# Reading a nanobody interface on the mitomycin resistance protein

The surface in question is a patch of helices and connecting loops on a bacterial mitomycin resistance protein. It mixes greasy side chains, exposed aromatic rings, and charges of both signs. The binder was a nanobody that reached this patch mainly through its long third loop, with help from the first two. Every structure and every outcome below was computed, and none has been tested at the bench.

Target, mitomycin resistance protein: MATETRQLGDLISVGPAMLRDFEMLGIRSVVQLAEQDPRRMFERLGRKRGQRQDPCVLDTFCAAVAQARNPRLPPEQCQWWYWSRKRKSAK

Starting nanobody, the first template: QVQLVESGGGLVQAGDSLRLACAASGITLYHYAVGWFRQAPGKEREYIARIRAGSDTTYYADSVKGRYTISRDNAKNTAYLQMNSLKPEDTANYYCAAASFGLDKGSYHGIDYWGQGTQVTVSS

Structure prediction before any mutation:
Amino acid sequence: MATETRQLGDLISVGPAMLRDFEMLGIRSVVQLAEQDPRRMFERLGRKRGQRQDPCVLDTFCAAVAQARNPRLPPEQCQWWYWSRKRKSAK
Amino acid sequence: QVQLVESGGGLVQAGDSLRLACAASGITLYHYAVGWFRQAPGKEREYIARIRAGSDTTYYADSVKGRYTISRDNAKNTAYLQMNSLKPEDTANYYCAAASFGLDKGSYHGIDYWGQGTQVTVSS
């Protein structure tokens, strides 16, 4: 088989809106995304947009980064609501 | 290619009911939060209803609460907005929207796809 390379848009929970966020953050590849800290991404996006973003954005960043780090991530963890529940229960 | 196509708009009288449909292709609508927005001439677009991805959890704006019901038919890959007890002030262009994450605030920023809109006109 040829070398397998995912694009950012191939990730579950990553649609056009999230791709625009990645563009704003300077993240252009799955390899770059795998190196990111979702909380720092969320904070940086808020600074670039001049306001704190919806916490669901952080949950989606978590799902995206986890997928970037593990191509075989269990399907449940690819969904933003898995991370939403995890965030809420950690309080 | 992703498309959201609204239908079911029209001219009705005050007190009537209408059911709007938002048929999706290119995505599995169950995996998206689906929101309904409306925009009357000269006004800002208003976020009026939402159904969460993967659940039956809903939200309604105060202006429509108790009169509108959002639902989803997964077999038809279609979301619906049942509008009862319509008033002239409900006259607007109605848009469905899909977001791969939640629409808790209804932010335009987080919306992946929009429909083209369907006009609802309520005469007195």

Residues are counted sequentially along each chain. On the target, the patch includes Ala17, Met18, Val57 and Phe61, with Asp21 among them. Trp80 and Trp81 lie to one side, and the loop residues Ser13 and Gly15 to another. On the binder, residues 30 and 31 belong to the first loop, 52 and 53 to the second, and 100 to 113 to the third. The starting design had no reliably modeled pose, so early contacts could not be read.

## 1. Isoleucine 111 to leucine, aspartate 112 to tyrosine

The binding outcome for isoleucine 111 to leucine with aspartate 112 to tyrosine, set against the template, was a predicted loss. Both residues sit near the end of the binder's third loop. Neither version settled into a dependable pose, so the contacts do not say which change mattered. The starting design remained the template.

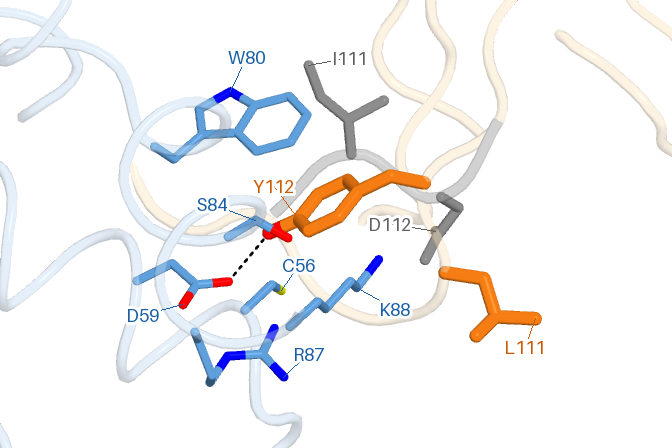
Close-up of isoleucine 111 to leucine and aspartate 112 to tyrosine, with the old side chains gray, the new ones orange, and target residues including Cys56, Trp80 and Lys88 blue. These views use one predicted model apiece and draw its polar contacts as dashes; a bond that most other predictions lack is treated as absent in the text.

## 2. Aspartate 112 to tyrosine

Given aspartate 112 to tyrosine alone, the binder was again predicted to bind the target worse than the template. This change trades a compact, negatively charged side chain for a large aromatic one, and the loss may reflect the missing charge, the added bulk, or both. No trustworthy contacts were available to decide. Aspartate stayed.

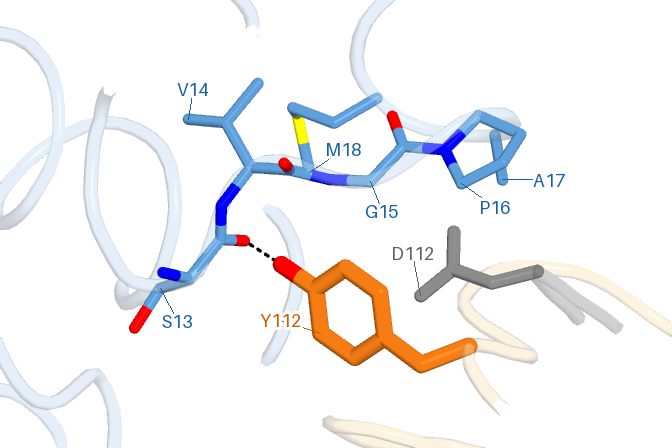
Close-up of aspartate 112 to tyrosine, with target residues Ser13 to Met18.

## 3. Aspartate 112 to leucine, tyrosine 113 to methionine

The modeled complex suggested that aspartate 112 to leucine with tyrosine 113 to methionine loosened binding relative to the template. Leucine also removes the charge at 112, while methionine removes the aromatic ring next door. Either could have contributed, but the pose was too uncertain to separate them. The template was unchanged.

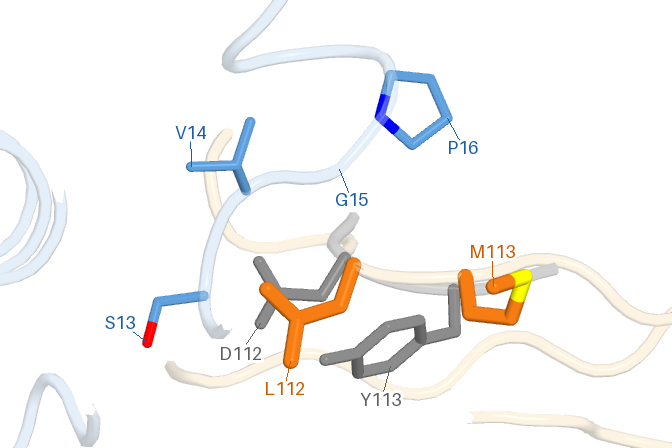
Close-up of aspartate 112 to leucine and tyrosine 113 to methionine, with target residues Ser13 to Pro16.

## 4. Serine 100 to tyrosine, isoleucine 111 to phenylalanine

For serine 100 to tyrosine with isoleucine 111 to phenylalanine, the candidate was likely a looser binder than the template, by prediction. Each change puts a bulky ring into the third loop, one near its start and one near its end. Crowding is a plausible reason, though no reliable contacts support it. Both original residues were kept.

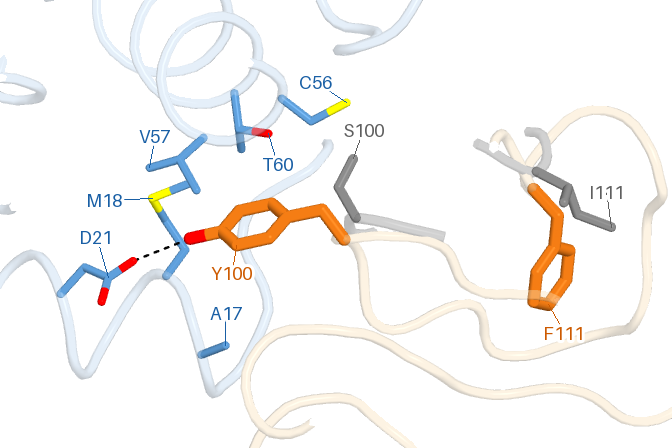
Close-up of serine 100 to tyrosine and isoleucine 111 to phenylalanine, with target residues including Ala17, Asp21 and Val57.

## 5. Alanine 53 to isoleucine, glycine 102 to arginine

The binding outcome for alanine 53 to isoleucine with glycine 102 to arginine was a predicted loss against the template. The first change enlarges a small side chain in the second loop; the second gives a bare position in the third loop a long, positively charged one. With no settled pose before or after, the cause stays open. Neither change was carried forward.

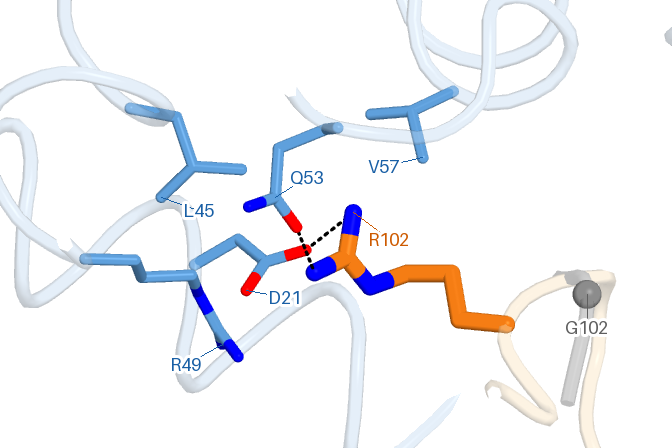
Close-up of glycine 102 to arginine, with target residues including Asp21, Arg49 and Val57.

## 6. Phenylalanine 101 to glutamate, glycine 110 to asparagine

With phenylalanine 101 to glutamate and glycine 110 to asparagine, the binder was expected to bind the target worse than the template. At 101, a greasy ring gave way to a negative charge, which may suit a largely greasy surface poorly. That is only an inference, since the contacts were unresolved and two changes came together. The starting design still stood.

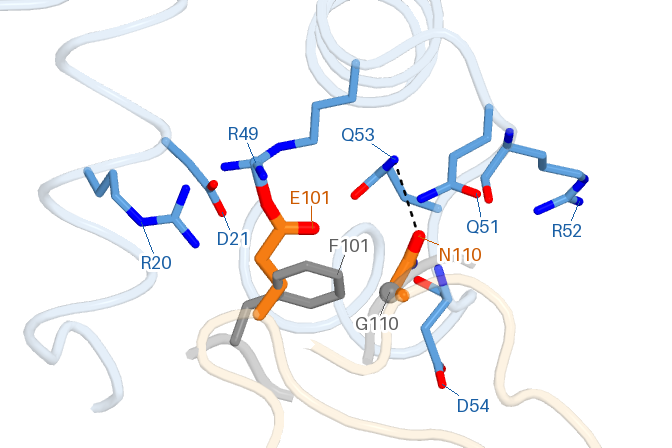
Close-up of phenylalanine 101 to glutamate and glycine 110 to asparagine, with target residues including Arg20, Asp21 and Asp54.

## 7. Phenylalanine 101 to tyrosine

The modeled complex suggested that phenylalanine 101 to tyrosine tightened binding relative to the template. The pose now became readable: Tyr101 lay against the target's Ala17, Met18, Val57, Thr60 and Phe61 and hydrogen-bonded to Asp21. Tyrosine keeps the ring and adds a hydroxyl, which probably suits a greasy patch with an acid in it. Tyr101 joined the template.

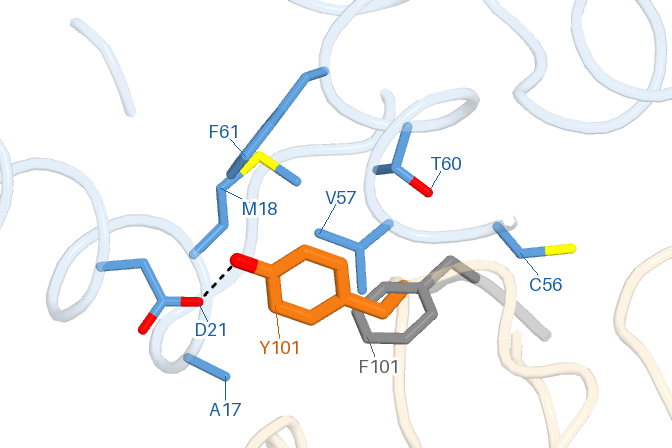
Close-up of phenylalanine 101 to tyrosine, with target residues including Ala17, Asp21, Val57 and Phe61.

## 8. Tyrosine 101 to isoleucine, tyrosine 113 to serine

For tyrosine 101 to isoleucine with tyrosine 113 to serine, the candidate was likely a looser binder than the template, by prediction. Before the changes, Tyr101 filled the greasy patch and bonded to Asp21, while Tyr113 rested on the target's Pro16. Afterward neither position had a dependable contact. Isoleucine is greasy but cannot make the hydrogen bond, a possible part of the loss. Both tyrosines stayed.

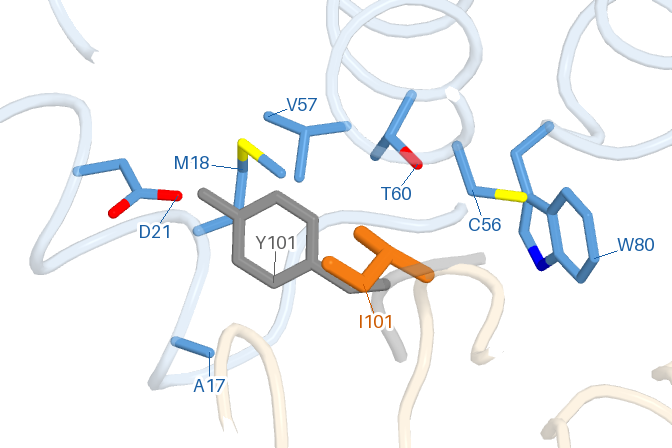
Close-up of tyrosine 101 to isoleucine, with target residues including Met18, Asp21, Val57 and Trp80.

## 9. Arginine 52 to serine, tyrosine 101 to glycine

The binding outcome for arginine 52 to serine with tyrosine 101 to glycine was a large predicted loss against the template. Arg52, in the second loop, had lain along the target's Trp80, though uncomfortably near the like-charged Lys88. Tyr101 had its full set of contacts. Glycine has no side chain to replace them, a likely contributor, but the pair does not apportion the damage. The template held.

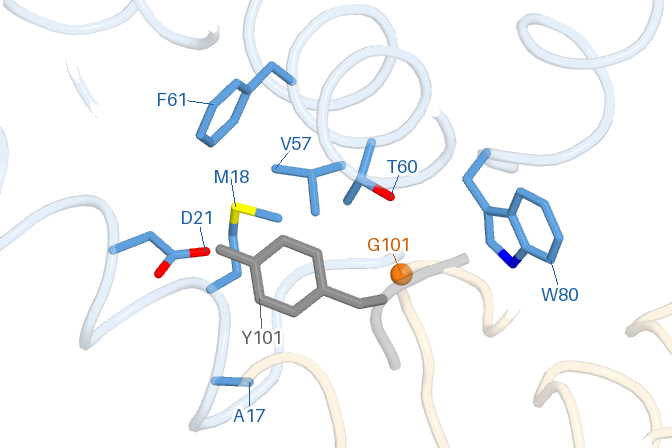
Close-up of tyrosine 101 to glycine, with target residues including Ala17, Asp21, Phe61 and Trp80.

## 10. Tyrosine 101 to glycine, isoleucine 111 to valine

Given tyrosine 101 to glycine with isoleucine 111 to valine, the binder was predicted to bind the target far worse than the template. Ile111 had offered a hydrogen bond from its backbone to the target's Arg20, and Tyr101 its ring and hydroxyl. Glycine at 101 has now accompanied two large predicted losses with different partners, which points toward the missing tyrosine without proving it. Nothing was carried forward.

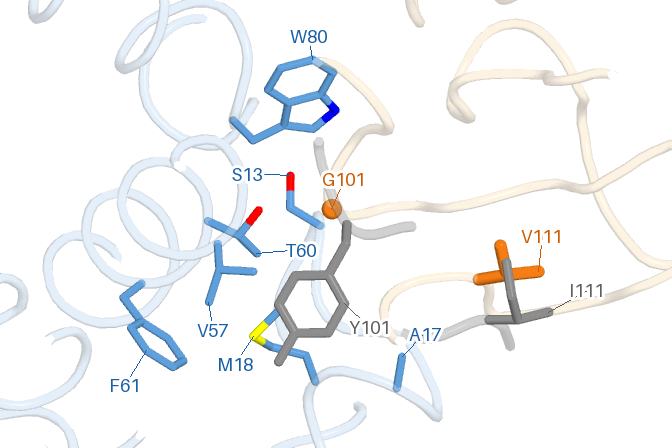
Close-up of tyrosine 101 to glycine and isoleucine 111 to valine, with target residues including Ser13, Ala17, Val57 and Trp80.

## 11. Glycine 102 to leucine

The modeled complex suggested that glycine 102 to leucine loosened binding relative to the template. Gly102 had only grazed the target's Asp54, Cys56, Thr60 and Trp80. With leucine, that region no longer had a reliable pose. A bulky, flexible side chain may be awkward at such a close approach. Glycine remained.

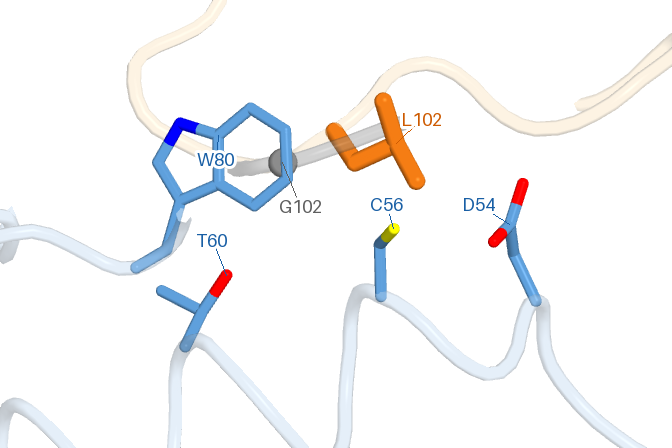
Close-up of glycine 102 to leucine, laid onto the earlier design's pose, with target residues Asp54, Cys56, Thr60 and Trp80.

## 12. Serine 100 to isoleucine, tyrosine 101 to phenylalanine

For serine 100 to isoleucine with tyrosine 101 to phenylalanine, the candidate was likely a looser binder than the template, by prediction. The second change simply undoes the one adopted earlier, removing the hydroxyl that accompanied the bond to Asp21. That reversal alone would be expected to cost affinity; what isoleucine added at 100, where serine made only light contact, is unclear. Ser100 and Tyr101 stayed.

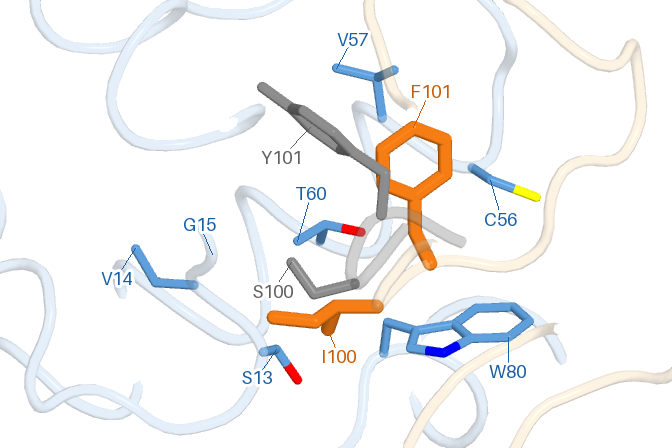
Close-up of serine 100 to isoleucine and tyrosine 101 to phenylalanine, with target residues including Ser13, Val57 and Trp80.

## 13. Serine 100 to proline, glycine 102 to alanine

The binding outcome for serine 100 to proline with glycine 102 to alanine was a large predicted loss against the template. Both original residues had only brushed the target, so lost contacts hardly explain the size of the drop. Proline's rigidity may have disturbed the loop beside Tyr101, but the two changes were not separated. The template was retained.

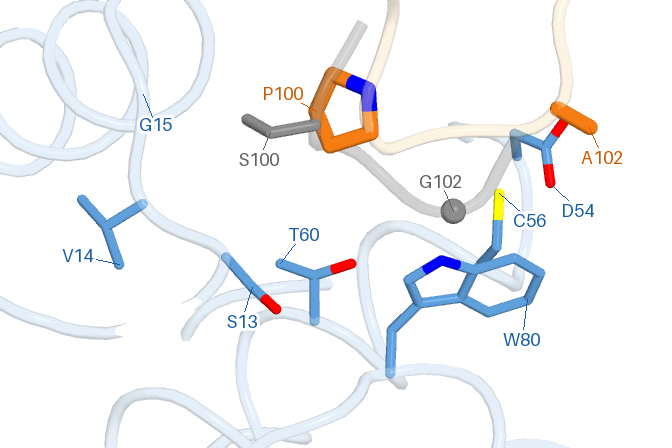
Close-up of serine 100 to proline and glycine 102 to alanine, with target residues including Ser13, Cys56 and Trp80.

## 14. Histidine 31 to asparagine, glycine 102 to proline

With histidine 31 to asparagine and glycine 102 to proline, the binder was predicted to bind the target better than the template. His31 had no steady partner; Asn31 hydrogen-bonded to the target's Gln79. Pro102 lay against Cys56 and Trp80, and nearby Ser100 now bonded through its side chain to the backbone of Ser13. The added contacts may explain the gain, but not which change earned it. Both entered the template.

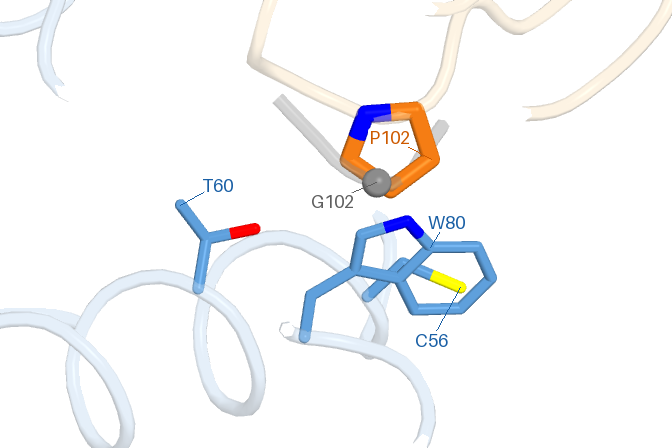
Close-up of glycine 102 to proline, with target residues Cys56, Thr60 and Trp80.

## 15. Alanine 53 to glycine, aspartate 104 to asparagine

The modeled complex suggested that alanine 53 to glycine with aspartate 104 to asparagine tightened binding relative to the template. Asp104 had faced the target's Asp54, acid against acid; Asn104 hydrogen-bonded to it instead. Relief of that repulsion is a reasonable explanation. At 53, glycine gave up most of alanine's contact with Trp81, so its share is uncertain. Both changes were adopted.

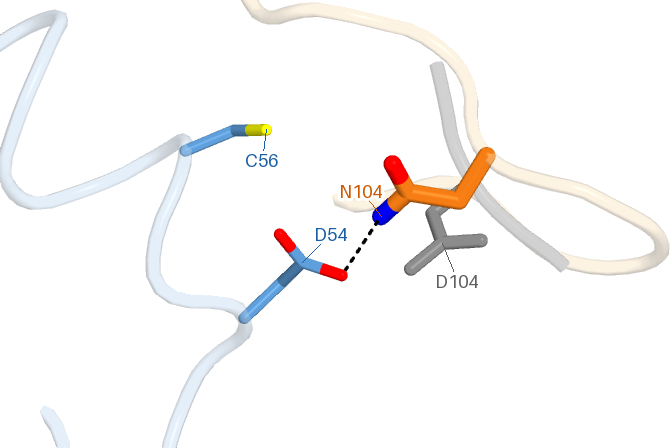
Close-up of aspartate 104 to asparagine, with target residues Asp54 and Cys56.

## 16. Tyrosine 30 to lysine, glycine 110 to methionine

For tyrosine 30 to lysine with glycine 110 to methionine, the candidate was likely a tighter binder than the template, by prediction. Lys30 lost tyrosine's faint touch on Trp81, while Met110 made only light contact with Ala17, Gln53 and Val57. Elsewhere, the backbone of Ile111 regained its bond to Arg20, but His109 lost bonds to Asp21 and Gln53. These mixed shifts do not clearly explain the gain. Both changes joined the template.

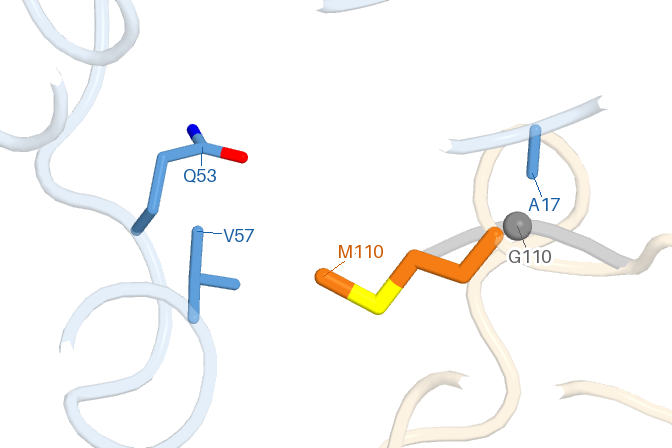
Close-up of glycine 110 to methionine, with target residues Ala17, Gln53 and Val57.

## 17. Serine 100 to asparagine, proline 102 to glycine

The binding outcome for serine 100 to asparagine with proline 102 to glycine was a predicted wash against the template. Asn100 still rested on Ser13 but exchanged the side-chain bond there for a backbone bond to Trp80. Gly102 kept only a glancing touch on Cys56 and Trp80. These gains and losses may roughly cancel. The template was left as it was.

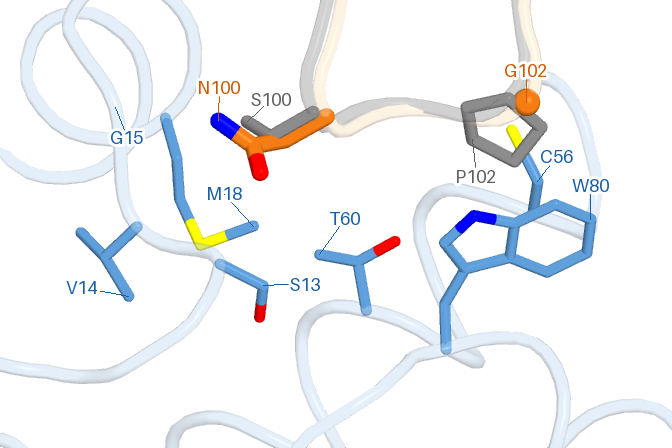
Close-up of serine 100 to asparagine and proline 102 to glycine, with target residues including Ser13, Cys56 and Trp80.

## The final design and what this target wants

The best design overall was the candidate carrying lysine 30 and methionine 110 on top of the earlier adopted changes: asparagine 31, glycine 53, tyrosine 101, proline 102 and asparagine 104. It was predicted to bind far better than the starting nanobody, in a confidently modeled pose.

Final design: QVQLVESGGGLVQAGDSLRLACAASGITLKNYAVGWFRQAPGKEREYIARIRGGSDTTYYADSVKGRYTISRDNAKNTAYLQMNSLKPEDTANYYCAAASYPLNKGSYHMIDYWGQGTQVTVSS

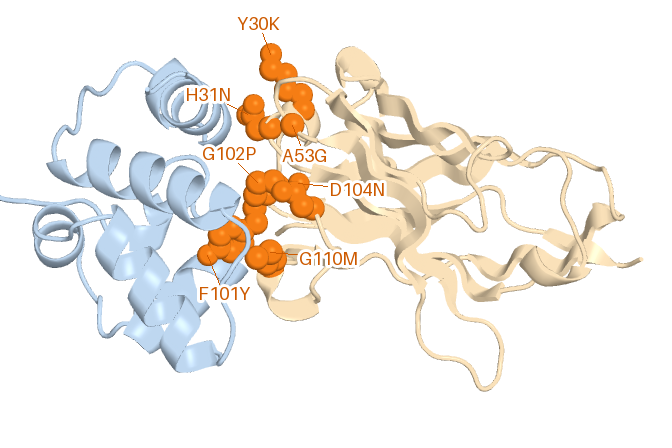
The whole final complex, with the target pale blue, the binder pale orange, and the side chains that differ from the start shown as orange spheres.

The predictions favor building around position 101 of the binder. It wants a tyrosine: a ring for the surface formed by Ala17, Met18, Val57 and Thr60, and a hydroxyl within reach of Asp21. Phenylalanine was weaker in the one clean comparison, and glycine, isoleucine and glutamate all appeared in losing pairs.

Around that anchor, position 100 seems to want a small polar residue near Ser13; tyrosine, isoleucine and proline fared badly there, though always with a partner change. Position 102 accepts compact proline or glycine, while leucine alone was predicted to hurt. Position 104 should probably avoid a negative charge facing Asp54, and asparagine is the favored choice.

At the end of the loop, aspartate 112 is worth keeping. In the final model its side chain bonds to the backbone of Ala17, and tyrosine alone there was predicted to hurt. Tyr113, resting on Pro16, and Ile111, bonding to Arg20 through its backbone, also look worth keeping, but neither was tested by itself. The same caution covers Arg52 against Trp80. The benefits of the changes at 30, 31, 53 and 110 remain tied to their partners, so those positions are the least certain guides.